Designing a nanobody against an acyl carrier protein

The target is an acyl carrier protein from Actinomycetota: MTTVAEPAQLHDLIADVLDLDPGTVTDADTPATLPAWTSLRHLQLVVTLEEVYAVSFAYEEVRDVPSIGFLRDLLRGKGAAV

The starting binder is a nanobody, numbered sequentially rather than by an antibody scheme: QVQLVESGGGLVQAEGSLRLSCLVSGDVSGFRSEGWYRQAPGKQREFVARINSFGELYYADSVRGRFTISKDNSKKTLYLQMGSLQPEDTAVYYCRLLGPVVYWGQGTQVTVSS

Folding the sequences together gives this model.
């Protein structure tokens, strides 16, 4: 019996923090399209991504996140394999 | 080395109940949440239930009200209590840990006969 390991997917992490169905999150989503993406959840998401991907965000980088796709690009720019 | 071992699957008649268990062992520092997925023959693996990073419970619409996810941290065990089972619930059920790495168990077969 063998446990299978694979890299975490960004959409799964976001759905976990926002308490959403994992299949409902896309790169086109924004705080306006996901009502669950509140100010509190945004802070929780930032902390979660910093911990999972071992990166640090400056406040101005994440103060205004226009979309999940933007967040993916930001993570890639910091070296995360997303 | 993380290991996930599911148990509790089997054959049950419609309207019956089963409880699945997932024993977690190894170094799980850094995991965020835990859940259950299932895969019926010829279908994609689908989400069933999850306890998120903050202890909140979330269920797929198809199982809400019939299934209950829970955990016992002292036993390092995740549970899925399945009630009012229907033939459509027939699938291999997988335990999943979400963190920097995603871990999947080997699965346990649940078969619901009509």
């Amino acid at each position: 019996m063998t446990t299978v390991a694979e890299p975490a997917q960004l959409h799964d992490l976001i759905a976990d923090v926002l308490d959403l169905d994992p299949g409902t999150v896309t790169d086109a989503d924004t705080p306006a399209t996901l009502p669950a993406w509140t100010s509190l959840r945004h802070l929780q998401l930032v902390v979660t991504l910093e911990e999972v991907y071992a990166v640090s965000f400056a406040y101005e980088e994440v103060r205004d996140v226009p979309s999940i796709g933007f967040l993916r690009d930001l993570l890639r720019g910091k070296g995360a394999a997303v | 080395q993380v290991q996930l071992v599911e148990s509790g699957g089997g054959l049950v008649q419609a309207e019956g109940s089963l409880r699945l268990s997932c024993l977690v062992s190894g170094d799980v520092s850094g995991f965020r949440s835990e859940g259950w997925y299932r895969q019926a023959p010829g279908k994609q693996r689908e989400f069933v239930a999850r306890i998120n990073s903050f202890g909140e419970l979330y269920y797929a619409d198809s199982v809400r009200g019939r299934f209950t996810i829970s955990k016992d941290n002292s036993k390092k065990t995740l549970y899925l209590q399945m009630g009012s089972l229907q033939p459509e619930d027939t699938a291999v059920y997988y335990c999943r840990l979400l963190g920097p790495v995603v871990y999947w168990g080997q699965g346990t077969q649940v078969t619901v006969s009509s």

The site spans the target's N-terminal strand, a helix and loop bearing the acidic D12, D16, D19 and D21, and helical residues from R41 to V52. The binder's CDR3 loop pairs with the strand, while CDR1 and CDR2 sit around target D16. All structures and binding effects here are computed, not measured. Each variant is compared with the working design, the best so far, and its mutations are dropped unless stated otherwise.

Binder G99, in CDR3, only grazes target A8, L13 and V52. Would G to A at position 99 make predicted binding weaker or stronger? Weaker, most likely. Alanine brushes only target A8. The loop may need glycine's flexibility or small size.

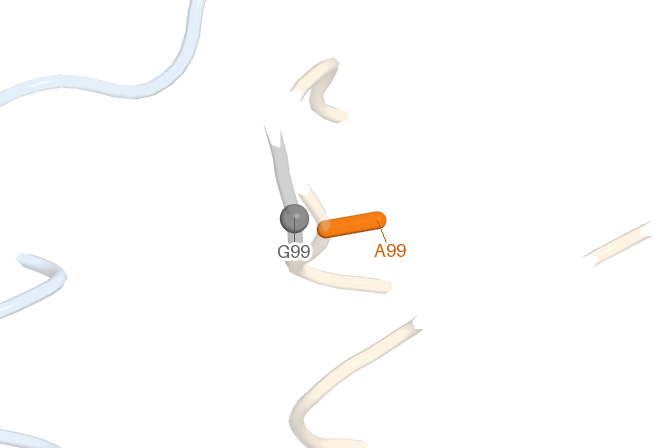
G to A at position 99, old residue gray and new orange, with no target residue (blue in other close-ups) near enough to draw. Only one of the repeated predictions is pictured each time, with dashes for its possible hydrogen bonds; the text follows the consensus of the predictions, so the two can differ.

Binder P100 rests against target V52 and shares a backbone hydrogen bond with A8. True or false: T in its place, the mutation P to T at position 100, changes predicted binding very little? True. Threonine only skims both residues, and the contacts do not explain why that costs so little.

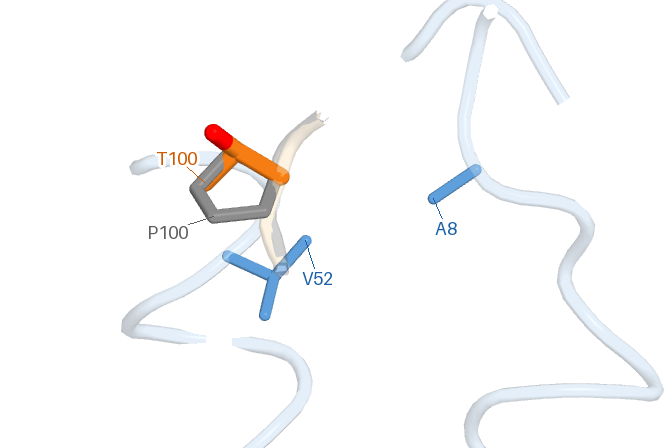
P to T at position 100, with target A8 and V52.

In CDR2, binder S53 hydrogen-bonds to target D16 through both backbone and side chain. Will S to K at position 53 let the binder engage more strongly? No, less strongly, by prediction. Lysine just reaches target E51, and both it and binder N52 lose hold of D16, which probably explains the decline.

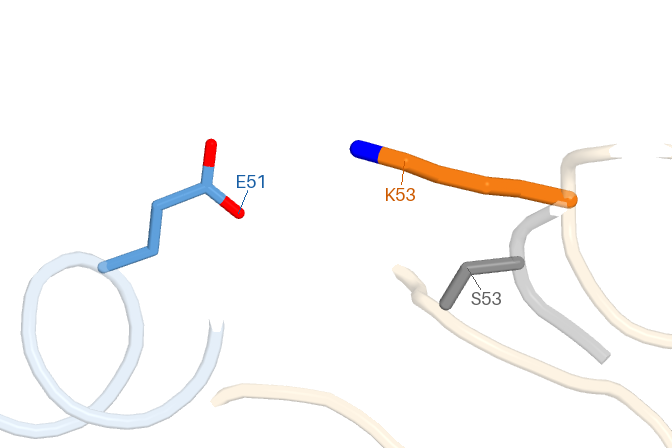
S to K at position 53, with target E51 and the old binder laid onto the new pose.

What comes of S to N at position 53, replacing the same partner of target D16? Impaired binding is predicted. Asparagine finds no lasting contact, and binder N52 again lets go of D16. Serine's short hydroxyl seems to fit this network better than either longer side chain.

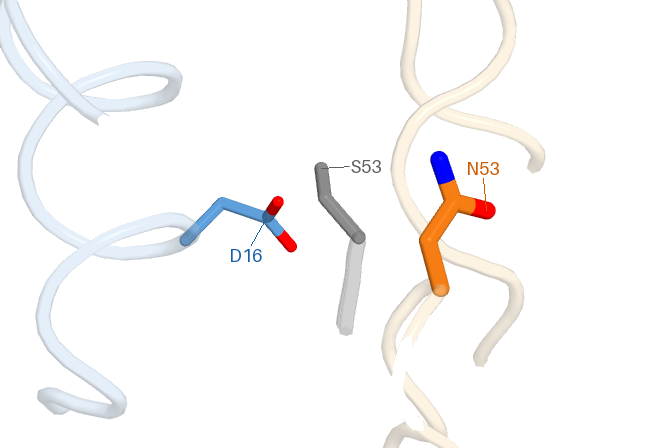
S to N at position 53, with target D16.

Binder F54, in CDR2, lies against target V17 and Q44. Does the variant with F to R at position 54 bind more tightly? No, modelled binding is weaker. Arginine hydrogen-bonds to target Q44 and the V17 backbone but sits against the positive R41, and neighbouring bonds to D16 disappear. Repulsion and lost aromatic packing may outweigh the new bonds.

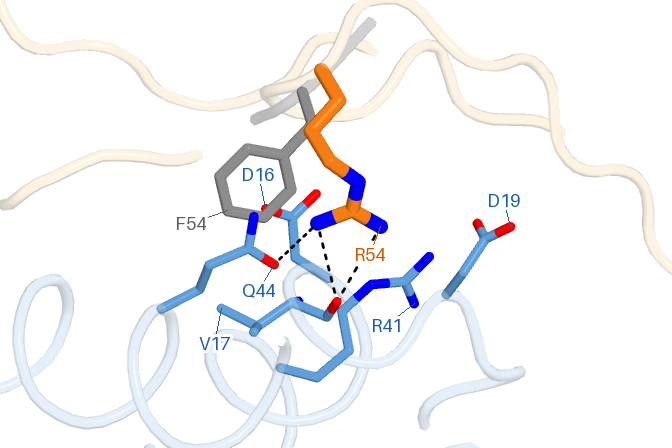
F to R at position 54, with target V17, R41 and Q44.

Binder Y103, in CDR3, covers target T3 and A5. Would Y to R at position 103 weaken or strengthen predicted binding? Weaken it, most likely. Arginine keeps only A5, and backbone bonds from binder L4 and W104 to target T3 and V4 vanish. The ring plausibly holds the target's strand in place.

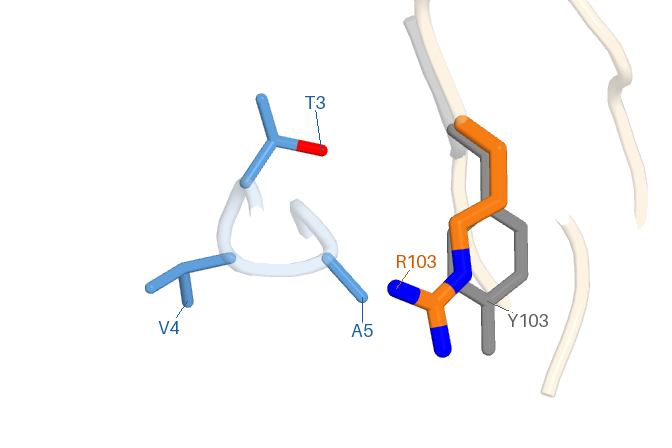
Y to R at position 103, with target T3, V4 and A5.

Binder S33, in CDR1, hydrogen-bonds to target D16. True or false: S to K at position 33 hardly changes binding? False; predicted binding deteriorates sharply. The complex cannot be modelled reliably, so there are no new contacts to read. Lysine may be too long for this spot despite its complementary charge.

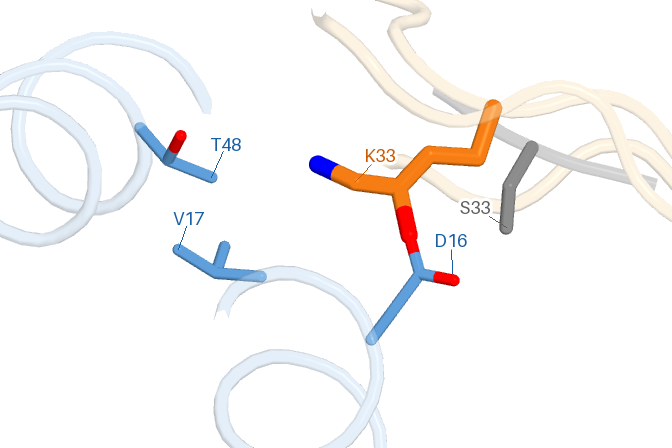
S to K at position 33, with target D16, V17 and T48.

In CDR2, binder S53 bonds to target D16, and binder Y58 lies along target D19, L20 and D21. Will S to K at position 53 plus Y to R at position 58 let the binder engage more strongly? Yes, more strongly in the prediction, and this becomes the working design. R58 preserves the packing, adding a salt bridge to target D21 and a hydrogen bond to the D19 backbone. K53 has no stable partner and was unfavorable alone, so the gain probably comes from arginine matching the acidic loop.

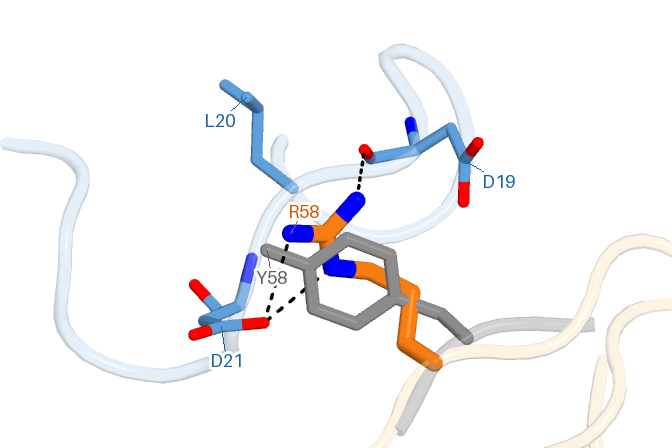
Y to R at position 58, with target D19, L20 and D21.

Binder V102, in CDR3, pairs its backbone with target E6 and touches E6 and A8. What is the outcome of V to E at position 102? Impaired binding, as computed. The backbone bond survives, but glutamate sits near the acidic target E6 and D12, which likely repel it.

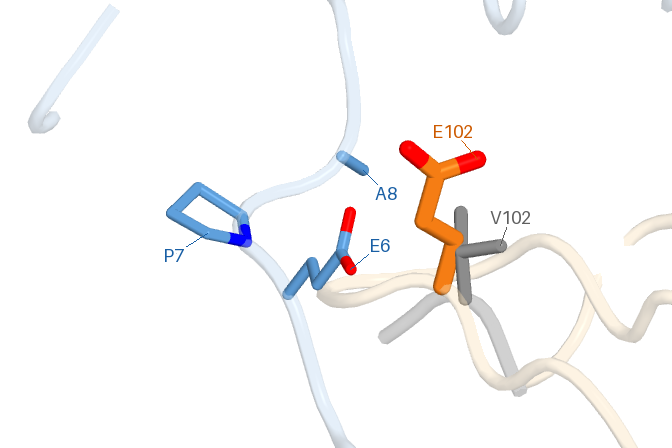
V to E at position 102, with target E6, P7 and A8.

Does V to K at position 102, replacing that same valine beside target E6 and A8, give tighter binding? No, it is expected to be weaker. Lysine forms salt bridges with target E6 and D12, but the A8 packing goes and binder R96 loses its own bridge to D12. The new charge seems to displace an existing partner.

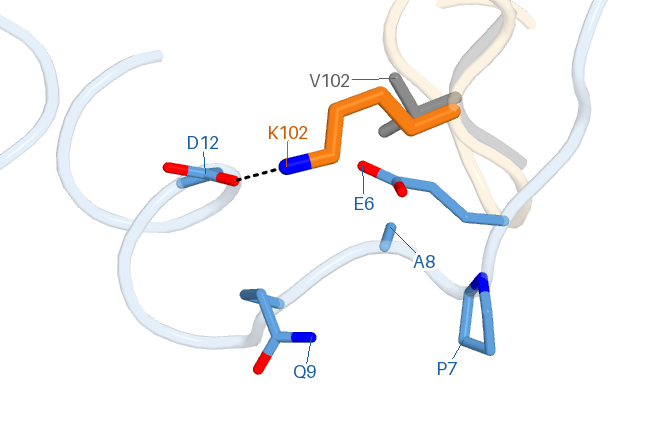
V to K at position 102, with target E6, A8 and D12.

In the working design, binder R32 of CDR1 touches and hydrogen-bonds to target T48. Would R to V at position 32 make predicted binding weaker or stronger? Stronger, most likely, and the mutation is kept. Valine settles against target L13, while binder S33, R50 and N52 gain contacts with target D16. A compact hydrophobic residue apparently helps these loops seat against the helix.

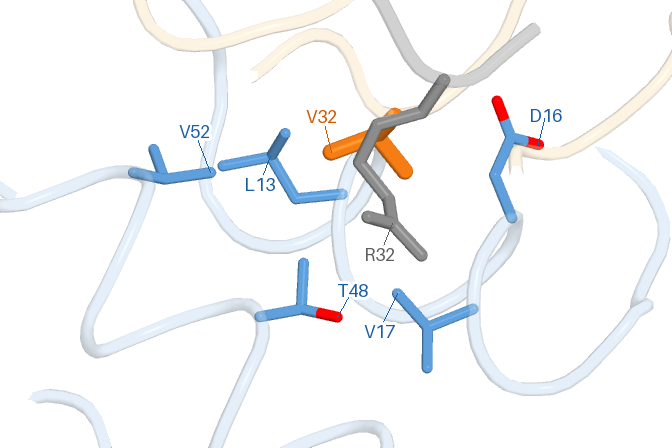
R to V at position 32, with target L13, D16 and T48.

Binder F54 still leans on target V17 and Q44. True or false: F to P at position 54 makes little difference? False; modelled binding deteriorates. Proline makes no persistent contact, probably because it lacks the aromatic ring's reach.

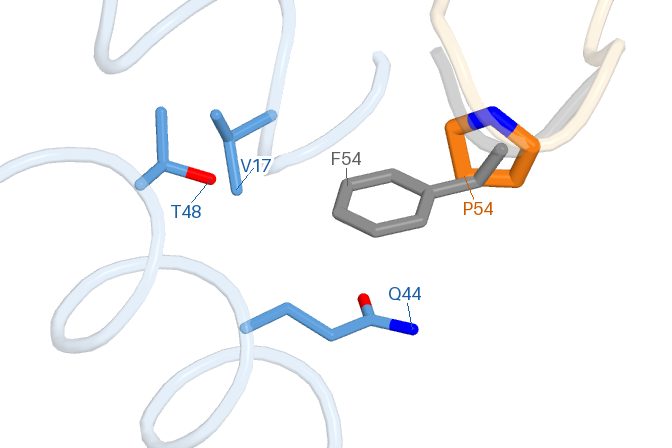
F to P at position 54, with target V17, Q44 and T48.

Binder R58 runs along target D19 to D21, now forming salt bridges with both aspartates. Will R to V at position 58 let the binder engage more strongly? No, far less strongly, by prediction. Valine merely touches D19, and several CDR1 and CDR2 contacts shift. It appears to lack both the length and the charge this loop calls for.

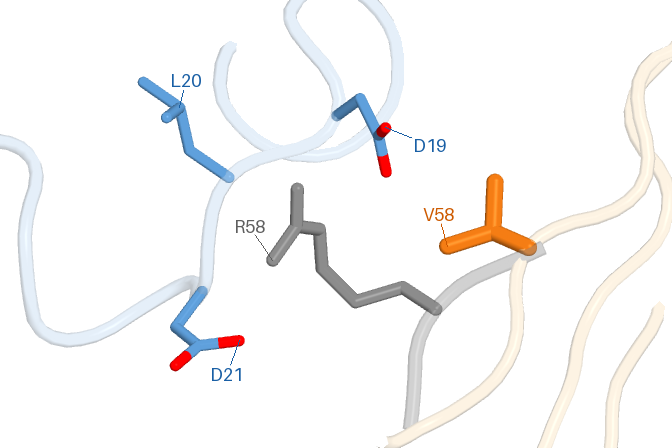
R to V at position 58, with target D19, L20 and D21.

What follows from Y to D at position 103, where the binder's ring covers target T3 and A5? Impaired binding is predicted. Aspartate hardly meets the strand, and binder L4 again loses its bond to target T3. With either charge faring worse, the ring's broad surface is probably what matters.

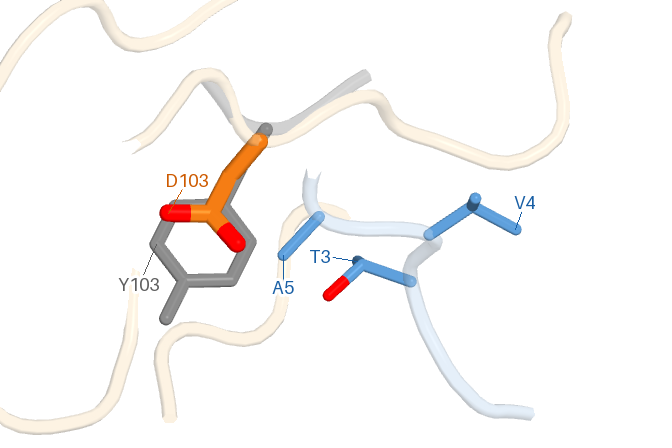
Y to D at position 103, with target T3, V4 and A5.

In CDR2, binder R50 forms salt bridges with target D16 and D19, and binder F54 meets target V17 and Q44. Does R to K at position 50 plus F to V at position 54 give tighter binding? No, computed binding is much weaker. Lysine bridges only to D16, and valine has no steady partner. Either loss could matter, and their shares cannot be separated.

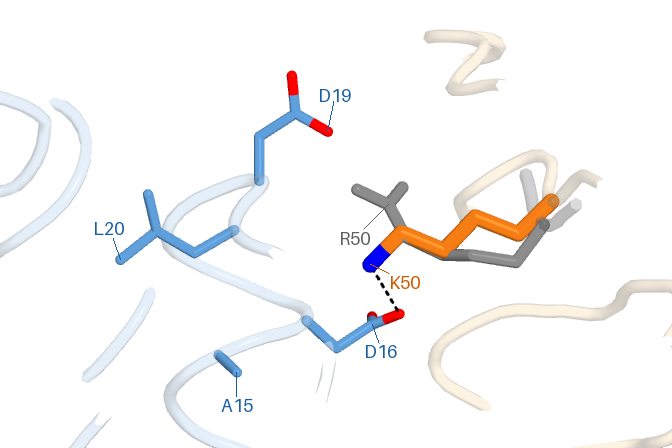
R to K at position 50, with target A15, D16, D19 and L20.

Binder V102 still contacts target E6 and A8. Would V to F at position 102 make predicted binding weaker or stronger? Probably neither; it is roughly equal. The ring also reaches target Q9 and D12, but the backbone bond to E6 and the binder's contacts with T3 are lost. Gains and losses seem to cancel.

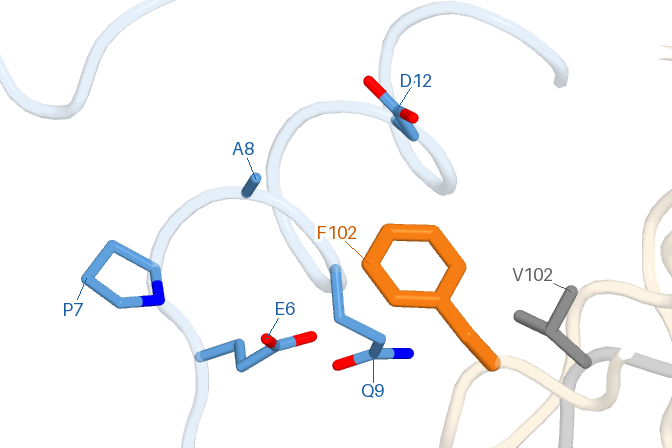
V to F at position 102, with target E6, A8, Q9 and D12.

Binder G99 remains in faint contact with target A8, L13 and V52. True or false: G to R at position 99 changes binding very little? False; predicted binding deteriorates. Arginine only brushes A8 and L13, apparently adding bulk without finding an acidic partner.

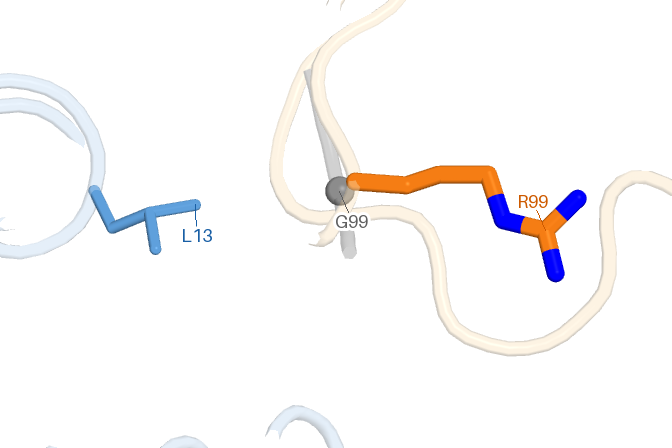
G to R at position 99, with target L13.

Will G to L at position 99, replacing the same lightly touching glycine, let the binder engage more strongly? No, less strongly, as modelled. Leucine also just grazes target A8 and L13. Small, charged and hydrophobic replacements all fall short, suggesting that the loop's shape depends on glycine.

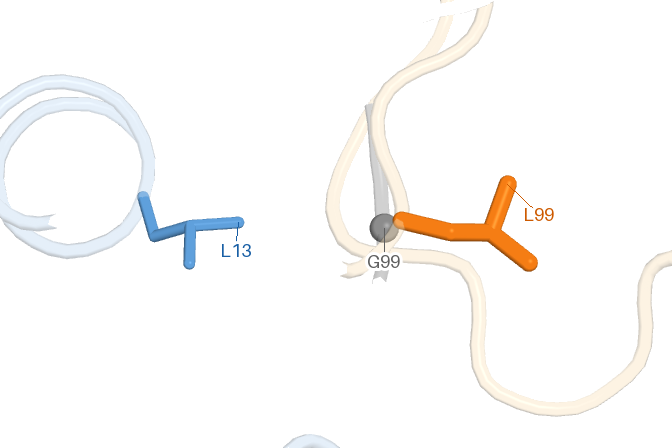
G to L at position 99, with target L13.

Binder P100 now rests on target V52 without its earlier backbone bond to A8. What does P to T at position 100 do in this setting? Improved binding is predicted, and the mutation is kept. Threonine hydrogen-bonds to the backbone of target V52. This mutation was neutral earlier, so the intervening changes may have positioned the loop to use a hydrogen-bond donor, which proline lacks.

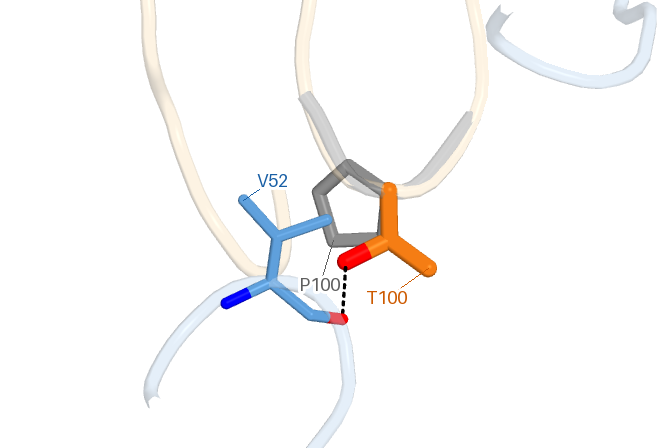
P to T at position 100, with target V52.

The best design overall carries R to V at position 32, S to K at position 53, Y to R at position 58 and P to T at position 100. It is predicted to bind far better than the start, with a confidently modelled interface.

Its sequence is: QVQLVESGGGLVQAEGSLRLSCLVSGDVSGFVSEGWYRQAPGKQREFVARINKFGELRYADSVRGRFTISKDNSKKTLYLQMGSLQPEDTAVYYCRLLGTVVYWGQGTQVTVSS

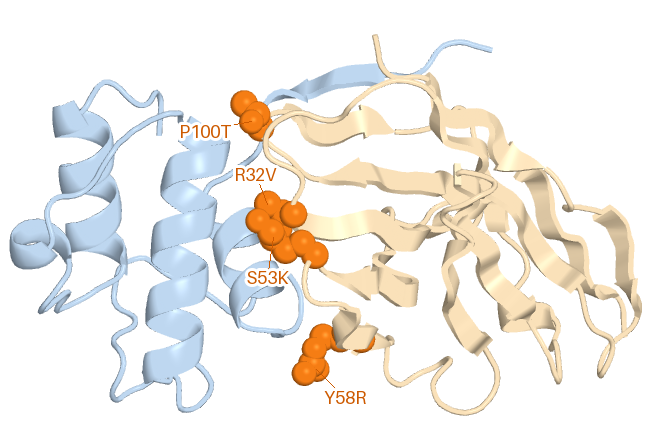
The final complex, with the target pale blue, the binder pale orange and side chains that differ from the start as orange spheres.

What does this target want from a binder? The predictions favor well-placed arginines facing its acidic patch: binder R50 against target D16 and D19, R58 against D19 and D21, and R96 against D12. Nearby they favor a compact hydrophobic residue at binder position 32, a small hydrogen-bonding one at 33 and an aromatic ring at 54. Binder K53 ends up in a salt bridge with target E51, though no variant shows that it helps by itself. In CDR3, they favor glycine at 99, threonine at 100 once the other mutations are present, an uncharged hydrophobic residue at 102 and tyrosine at 103, with backbone pairing along the target's strand.

They disfavor adding a side chain at binder position 99, placing either charge at 102 or 103, removing the aromatic ring at 54, or shortening 58 to valine. Although the site is acidic, positive charge is no general remedy: it is predicted to hurt where it appears to crowd target D16, approach target R41 or compete with an existing salt bridge.